A minibinder against a LuxR family transcriptional regulator

The target is a LuxR family transcriptional regulator from Synergistota. Its site is a largely helical surface with an adjoining loop, where nonpolar side chains lie among polar and charged ones.

Target sequence: MIRLFIADDHELFREGLKSLLNGEEDIEIAGTASDGAEAVEAVRKILPDVVLMDVTMPNMNGISATGAICAEHPEICVLVLSMHNDRRFIAEALKAGARGYILKESSPETMLEAVRTVSRGDIYLSSKACNVLVEDYLRLLLNESVKSDSPLSEREIEVLRLLVKGRTGKQIADTLCISKNTVDTHRRRIMDKLGCNSTAELTKYAIREGFLALD

The binder is a three-helix protein of 69 residues, starting from this sequence: SREDELAMRLFRELMDIPRRARNQKEMIRRLIEGTENFLREHPGEISEENKEFIRRMIEMVREELRKLQ

This is the structural model for those sequences.
């Protein structure tokens, strides 16, 4: 028996979903909420197996509510629902701990399949949500090192950490297995991106942003 | 659905590639190869709409590879 909680601020959608799910022998509705903060508090008491979480709700959005629930109760599976294929929320929902993301316009069959899938500990994403994630994921990977006004690339962060630990350009080159000229190029890119003119300014930035780990 | 399952499988395969790649150029090559192999392995199981989407993603990745050469 899958114990399901429904968090959505649209009464007709909640009632329609209750009607759909009451026809299913393996799913029972353990509770509902119309507010993200209310959902978090109710889930703490009810401890359902699955939460259907609408993205857009008053007081606390569904992504924030997902994060709160998943941080406190990692055994609870959150399936996020969105009105549209809103790419802004898909990646953030998964980062918050959601086990699935589907559109509210999904067929009843897809909704039931998604609930059952996440209840088993698997991830469910519609093909359209997967396509958005694939595109966003590829763009992040490909853009990491080429945006001049973006946060530092992974390689630039490695160089920055070694610089602020007091490594020379030669030592950095040896550690990362690159040429000293390449280190100097990364150093210049770091300074340009951060608007820094000196190692002292880079060190100040690194401390402020937490790049100086005690390892 | 079967198409959902295939899309999730492709996504999981692509997510694993950065772990295996030594640098961005190798990562890009593996992304192209992995996606092309997936299309070859599932003929007729992927809708034309999703095939078109995947082809557009491959071209985006190839363009970035050209910039690194």
């Amino acid at each position: 028996m899958i114990r399901l909680f429904i968090a959505d601020d649209h009464e007709l959608f909640r009632e329609g979903l209750k009607s759909l799910l009451n026809g299913e022998e393996d799913i029972e509705i353990a509770g509902t909420a119309s507010d993200g903060a209310e959902a978090v508090e109710a889930v703490r008491k009810i401890l359902p197996d699955v939460v259907l979480m609408d993205v857009t709700m008053p007081n606390m959005n569904g992504i924030s509510a997902t994060g709160a629930i998943c941080a406190e109760h990692p055994e609870i599976c959150v399936l996020v629902l969105s009105m549209h294929n809103d790419r802004r929320f898909i990646a953030e929902a998964l980062k918050a701990g959601a086990r699935g993301y589907i559109l509210k316009e999904s067929s009843p069959e897809t909704m039931l399949e998604a609930v059952r899938t996440v209840s088993r500990g698997d991830i469910y994403l519609s093909s359209k949500a997967c396509n958005v994630l694939v595109e966003d994921y590829l763009r992040l990977l490909l853009n990491e090192s080429v945006k001049s006004d973006s946060p530092l690339s992974e390689r630039e962060i490695e160089v920055l950490r070694l610089l602020v630990k007091g490594r020379t350009g030669k030592q950095i080159a040896d550690t990362l297995c690159i040429s000293k000229n390449t280190v100097d190029t990364h150093r210049r890119r770091i300074m340009d991106k951060l608007g820094c003119n000196s190692t002292a300014e880079l060190t100040k930035y690194a401390i402020r942003e937490g790049f100086l780990a005690l390892d | 659905s079967r198409e959902d399952e295939l899309a999730m499988r492709l996504f999981r395969e692509l997510m694993d590639i950065p772990r295996r790649a030594r640098n961005q150029k190798e990562m890009i090559r593996r992304l192209i190869e992995g996606t092309e192999n997936f299309l070859r392995e599932h003929p007729g199981e992927i809708s034309e709409e999703n095939k078109e989407f995947i082809r557009r993603m491959i071209e985006m990745v190839r363009e970035e590879l050209r910039k690194l050469q």

All structures and binding effects described here are computed, and none has been measured. Each variant is compared with its parent, the best design so far, and its replacements are dropped unless it becomes the new parent. Residues numbered above 100 belong to the target.

The first variant combines Phe53Tyr and Glu64Arg in binder helix 3, where Phe53 rests on target Asn131 and Glu64 on Leu142. In this binder, the pair is predicted to reduce binding. The variant cannot be placed reliably on the target, and either the added hydroxyl or the reversed charge could be responsible.

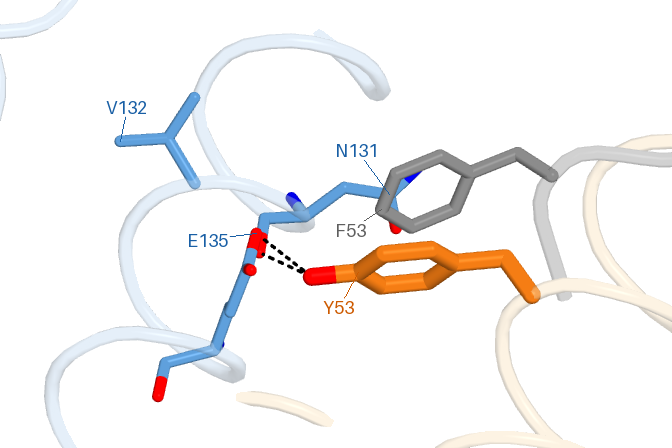
Phe53Tyr, with the old side chain in gray, the new in orange, and target Asn131, Val132 and Glu135 in blue. Only one of the repeated predictions is pictured each time, with dashes for its possible hydrogen bonds; only those that persist from model to model count as bonds in the text.

Glu5Val in helix 1 and Glu49His in helix 3 replace glutamates that make no lasting contact with the target. Our model suggests that they hinder recognition. No dependable arrangement emerges, and the parent's contacts do not explain the loss.

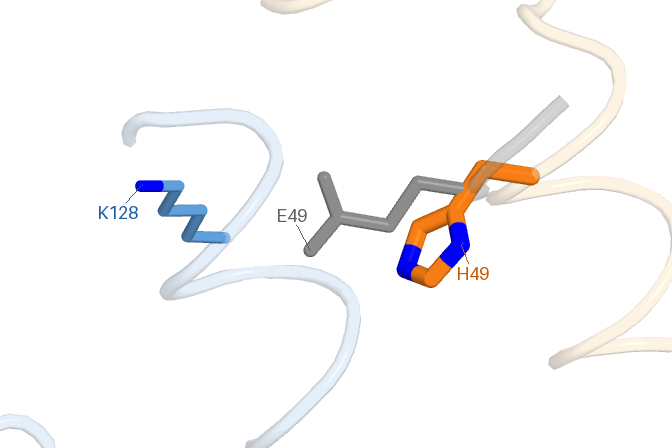
Glu49His with target Lys128.

Met15Leu alters a helix 1 residue that lies against target Tyr137 and shares a backbone hydrogen bond with it. Alongside it, Gln24Ile alters a helix 2 residue hydrogen-bonded to Ser145. Against the parent, this variant is expected to bind more weakly. Its placement is uncertain, but isoleucine cannot make a side-chain hydrogen bond and leucine has less reach than methionine, so either change may contribute.

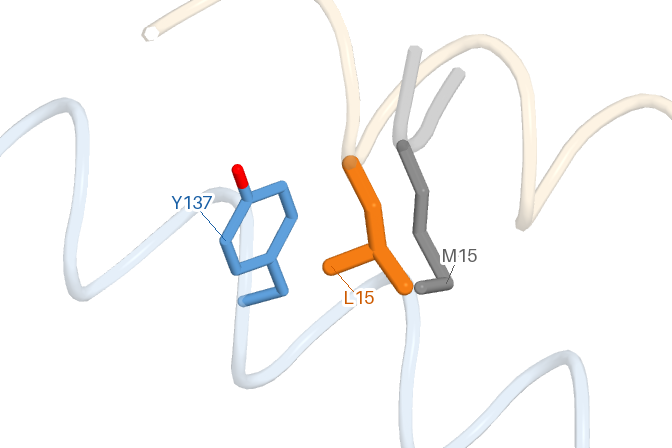
Met15Leu with target Tyr137.

Phe11Ile in helix 1 comes with Ile54His in helix 3. The Phe11 ring touches target Leu125, Leu133, Val134 and Tyr137, while Ile54 has no regular partner on the target. In this binder, the replacements boost predicted binding, and the variant becomes the parent. Ile11 covers a smaller patch, at Cys130 and Val134, and His54 only grazes Asn131. Histidine may suit that polar neighbor better than isoleucine does, but the gain cannot be assigned to either replacement.

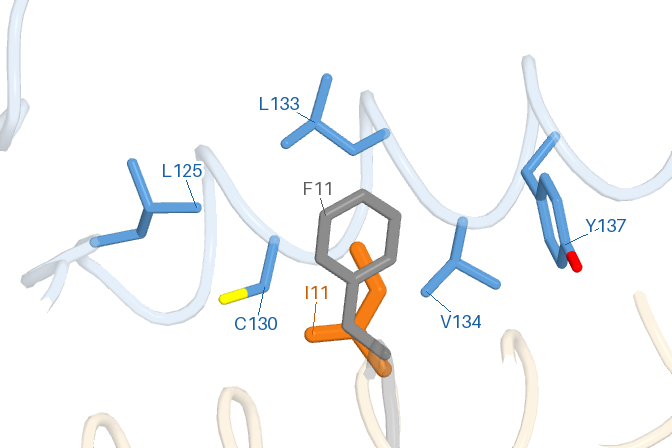
Phe11Ile among target Leu125, Cys130, Leu133, Val134 and Tyr137.

Met27Ile changes a helix 2 residue that just brushes target Leu141. Our model suggests that it severely hinders recognition, leaving no well-defined complex. So light a contact hardly explains the effect. Isoleucine, which branches close to the backbone, may instead disturb the binder's own helix packing.

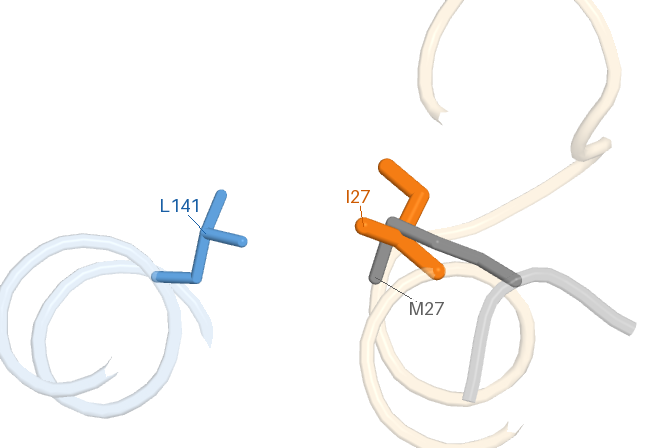
Met27Ile with target Leu141.

Glu3Asn and Glu64Ile lie at opposite ends of the binder chain, where Glu3 meets target Ser127 and Glu64 meets Leu142. Compared with the parent, the variant is predicted to bind far more weakly, and its contacts cannot be established. Both arginine and isoleucine at position 64 accompany losses, which hints at a preference for glutamate, though neither is tested alone.

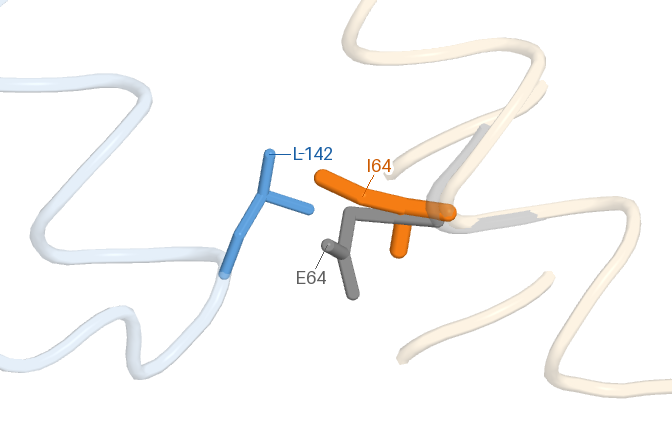
Glu64Ile, superposed on the parent's pose, with target Leu142.

Met8Asn replaces a helix 1 side chain that lies across Tyr124 and Leu125 of the target loop. In this binder, it sharply reduces computed binding, and no trustworthy placement remains. Short, polar asparagine probably cannot cover the aromatic and aliphatic surface that methionine reaches.

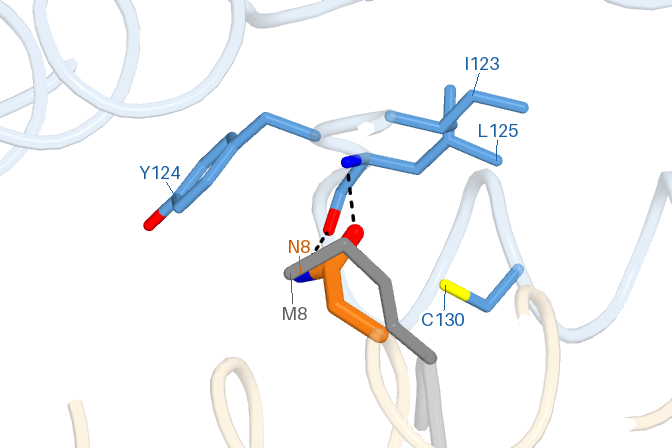
Met8Asn with target Ile123, Tyr124, Leu125 and Cys130.

Arg56Ile changes a helix 3 residue with no persistent target contact. Our model suggests that it greatly hinders recognition. The bound geometry is unresolved, and direct contacts offer no explanation. One possibility is that the positive charge helps from a distance, perhaps by attracting target Glu135.

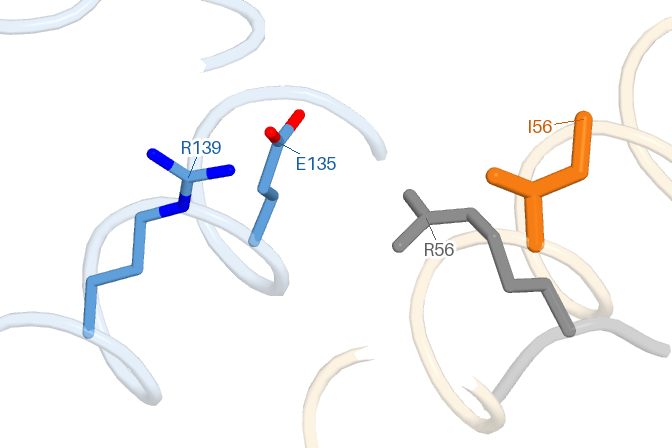
Arg56Ile with target Glu135 and Arg139.

Asp4Asn turns a carboxylate in helix 1 into an amide. Asp4 nestles against target Tyr124 and Ser126, and hydrogen-bonds to Tyr124 and the backbone of Ser127. The variant is expected to bind much more weakly than its parent, and it finds no convincing position. Since the two side chains are nearly the same size, the likely cause is chemical: aspartate accepts hydrogen bonds through both charged oxygens, whereas neutral asparagine exchanges one for a donor.

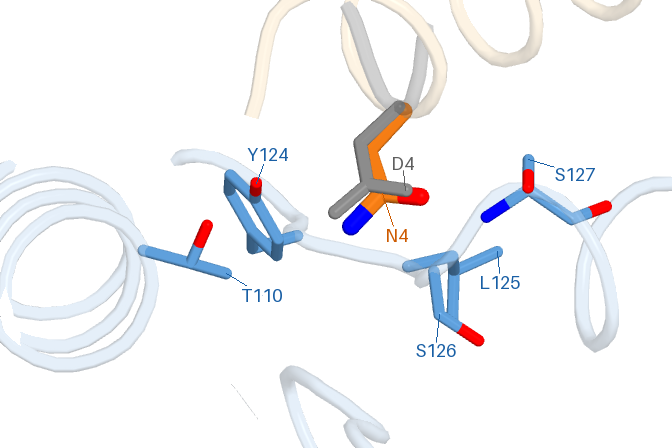
Asp4Asn, superposed on the parent's pose, with target Tyr124, Ser126 and Ser127.

Met8Val is paired with Met60Ser. Met8 covers target Tyr124 and Leu125, while Met60, in helix 3, leans on Leu138 and Arg139. In this binder, the pair is predicted to reduce binding greatly. The new contacts are uncertain, but both side chains are much shorter, so nonpolar packing may be lost at either place.

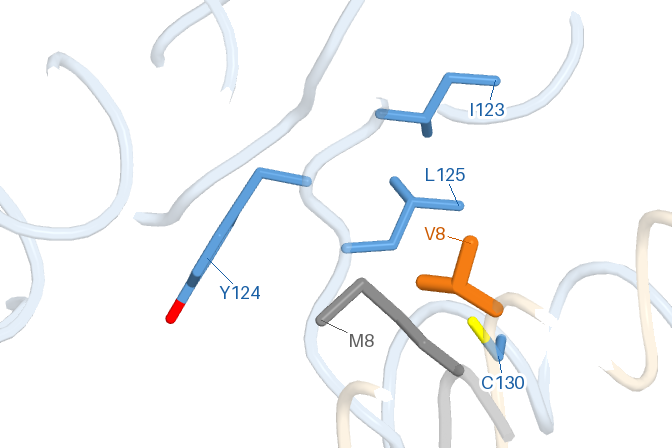
Met8Val with target Ile123, Tyr124, Leu125 and Cys130.

Glu3Gln and Asn50Gln converge on target Ser127. Glu3 touches it from helix 1, and Asn50 hydrogen-bonds to it and to Asn131 from helix 3. Our model suggests that the replacements strongly hinder recognition, and it yields no reliable complex. The extra methylene at position 50 may push the amide past its partners, although the charge lost at position 3 could also matter.

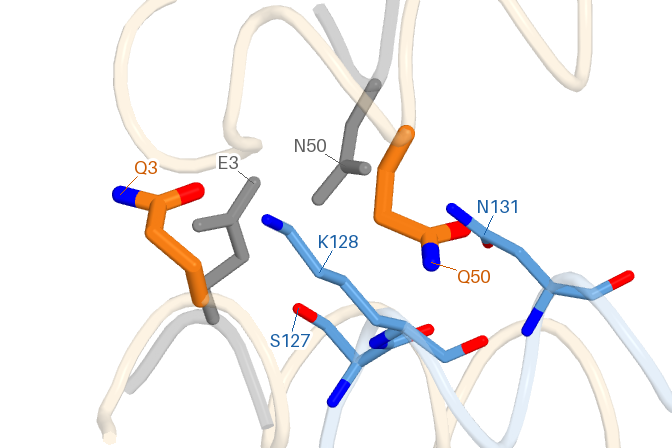
Asn50Gln and Glu3Gln, superposed on the parent's pose, with target Ser127, Lys128 and Asn131.

Thr35Met lengthens a helix 2 residue that does not consistently reach the target. This variant is predicted to bind more tightly than the parent and takes its place. Met35 now meets target Leu138, and binder Val61 gains contact with the same leucine. The long, flexible side chain probably fills a gap and helps shield Leu138 from water.

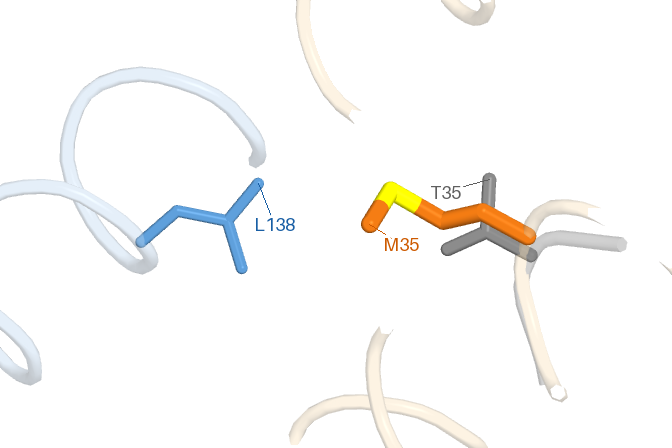
Thr35Met with target Leu138.

Ala7Ser comes with Ile11Phe, which restores the starting residue. Both lie in helix 1, with Ala7 against target Ser127 and Cys130, and Ile11 now against Leu133 and Val134. In this binder, the pair boosts modelled binding and is carried into the new parent. Both positions keep their partners, and binder Glu3 regains contact with Ser127. The ring may fill the nonpolar patch better, or the hydroxyl may suit its polar edge. Because gains accompany both the removal and the return of Phe11, its own contribution remains open.

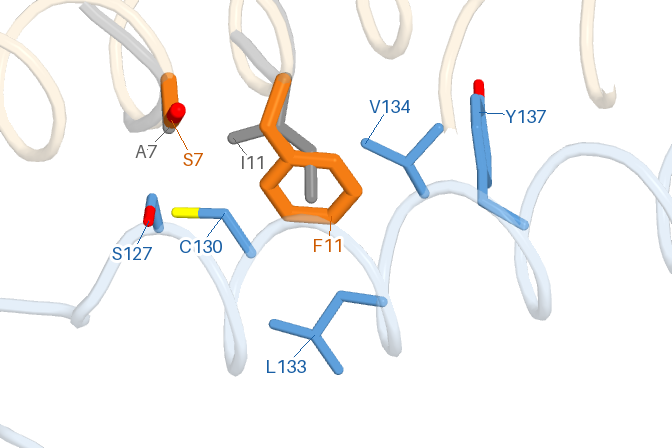
Ile11Phe and Ala7Ser, with the old binder superposed on the new pose, beside target Ser127, Cys130, Leu133 and Val134.

Glu3Asp and Ser7Thr are conservative replacements of residues that touch target Ser127, with Ser7 also meeting Cys130. Our model suggests that they leave recognition about the same, so the parent stays. Asp3 hydrogen-bonds to Ser127, and Thr7 keeps the serine's partners. Elsewhere, binder Glu49 forms a salt bridge with Lys128, His54 hydrogen-bonds to Asn131 and Phe11 reaches Cys130, but Met8 loses Cys130 and Leu14 loses Val134. The new contacts may simply offset the lost packing.

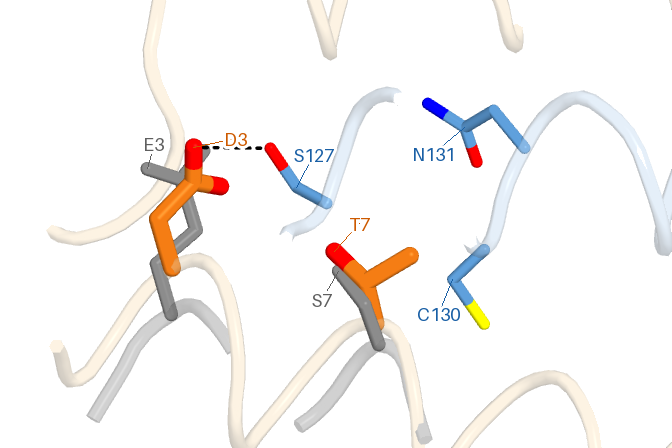
Ser7Thr and Glu3Asp with target Ser127, Cys130 and Asn131.

Asp4Glu extends the carboxylate that bonds to target Tyr124 and the Ser127 backbone, while Asn23Asp changes a binder loop residue with no stable target contact. Against the parent, the variant is computed to bind far more weakly. Glu4 keeps the Tyr124 hydrogen bond, loses the one to Ser127 and approaches the like charge of Glu113. Asp23 remains unengaged, so an overlong side chain at position 4 is the likelier cause.

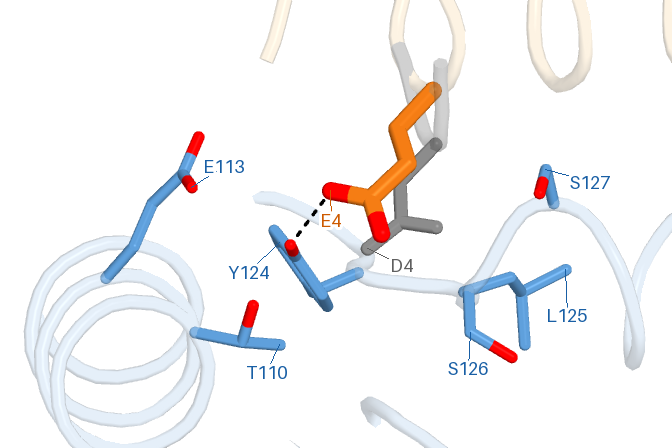
Asp4Glu with target Glu113, Tyr124, Ser126 and Ser127.

Another variant joins Asp4Glu to Met8Asn. In this parent, Asp4 bonds to target Tyr124 and Ser127, and Met8 spans Tyr124, Leu125 and Cys130. In this binder, the combination greatly reduces predicted binding. Glu4 touches Ser126 and Ser127 without hydrogen bonds, while Asn8 bonds to the Leu125 backbone and touches Leu125 and Cys130. Neither engages Tyr124, which also loses its bond to binder Ser1. Glu3 parts from Ser127, and Gln24 loses its bond to Ser145. The new polar contact apparently cannot repay these losses.

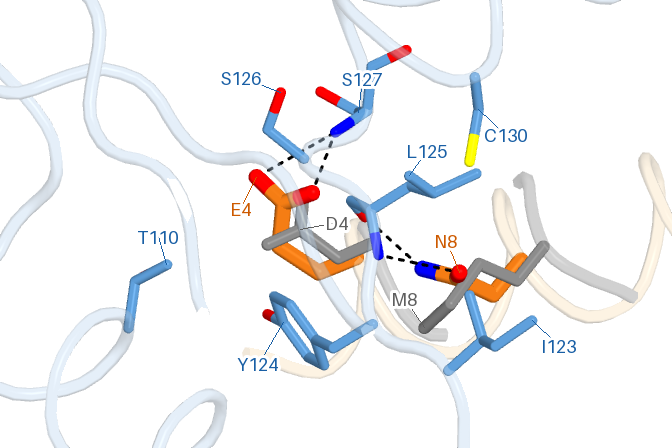
Asp4Glu and Met8Asn with target Tyr124, Leu125, Ser126, Ser127 and Cys130.

Asp4Leu and Met8Ser make the hydrogen-bonding partner of target Tyr124 nonpolar and the side chain over Leu125 polar. Our model suggests that they severely hinder recognition, and the binder's position becomes uncertain. Leucine's side chain cannot accept hydrogen bonds and serine offers little nonpolar surface, so both are plausible mismatches.

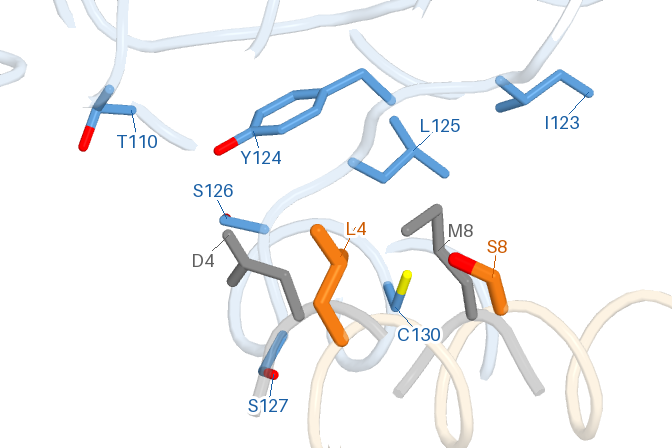
Asp4Leu and Met8Ser with target Tyr124, Leu125, Ser126, Ser127 and Cys130.

Met8Lys is combined with Leu14Phe in helix 1, where Met8 covers target Tyr124, Leu125 and Cys130, and Leu14 touches Val134. The variant is expected to bind much more weakly than the parent. Lys8 hydrogen-bonds to the Ile123 backbone and keeps Leu125 and Cys130, but leaves Tyr124, which also loses its Ser1 bond and Asp4 packing. Phe14 spreads over Val134, Tyr137 and Leu138, and a backbone hydrogen bond with Tyr137 passes to it from Met15. Loosening around Tyr124 would fit the other position 8 variants, although the bulkier Phe14 may also shift the helix.

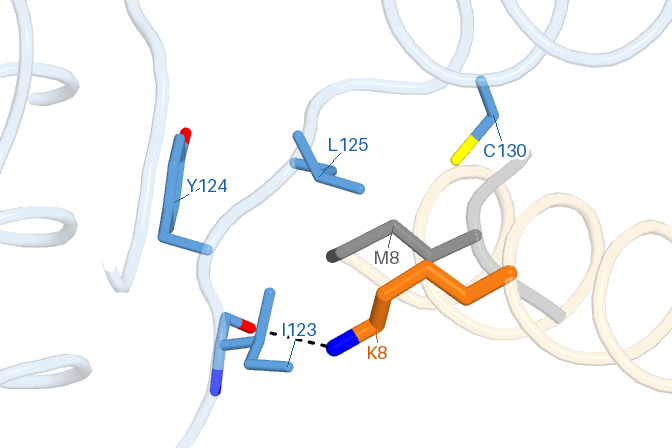
Met8Lys with target Ile123, Tyr124, Leu125 and Cys130.

The best design overall differs from the start by Ala7Ser, Thr35Met and Ile54His. It is predicted to bind far better than the start, and its interface is modelled with confidence.

Final sequence: SREDELSMRLFRELMDIPRRARNQKEMIRRLIEGMENFLREHPGEISEENKEFHRRMIEMVREELRKLQ

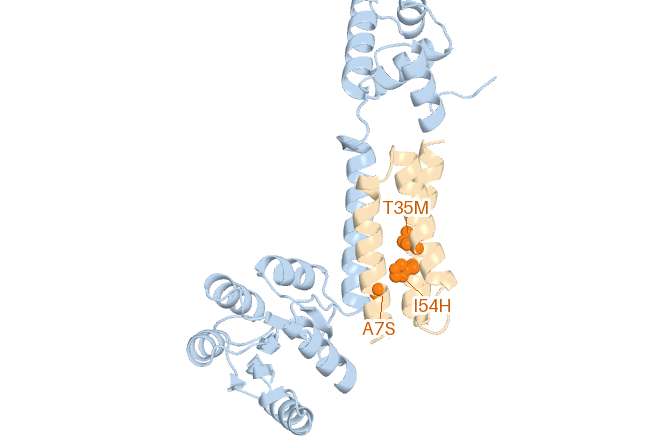
The whole final complex, with the target in pale blue, the binder in pale orange and the side chains that differ from the start as orange spheres.

The predictions favor a binder that holds the target loop around Tyr124 with aspartate at position 4 and a long, nonpolar methionine at position 8. Along the target helix, they favor methionine at position 35, which joins Leu31, Met57, Met60 and Val61 around target Leu138. These preferences, and that for methionine over isoleucine at 27 and arginine over isoleucine at 56, are supported by single replacements.

With less certainty about individual residues, the favored design lays the nonpolar Phe11, Leu14, Met15, Pro18, Ile28 and Phe53 along the same target helix. It places hydrogen-bonding amides at either end, Asn50 facing target Asn131 and Gln24 facing Ser145, and retains Glu64 beside Leu142. Ser7 and His54 are supported only as members of pairs. The predictions argue against lengthening or neutralizing Asp4, making position 8 short, polar or charged, and assuming that a residue with little target contact is free to change.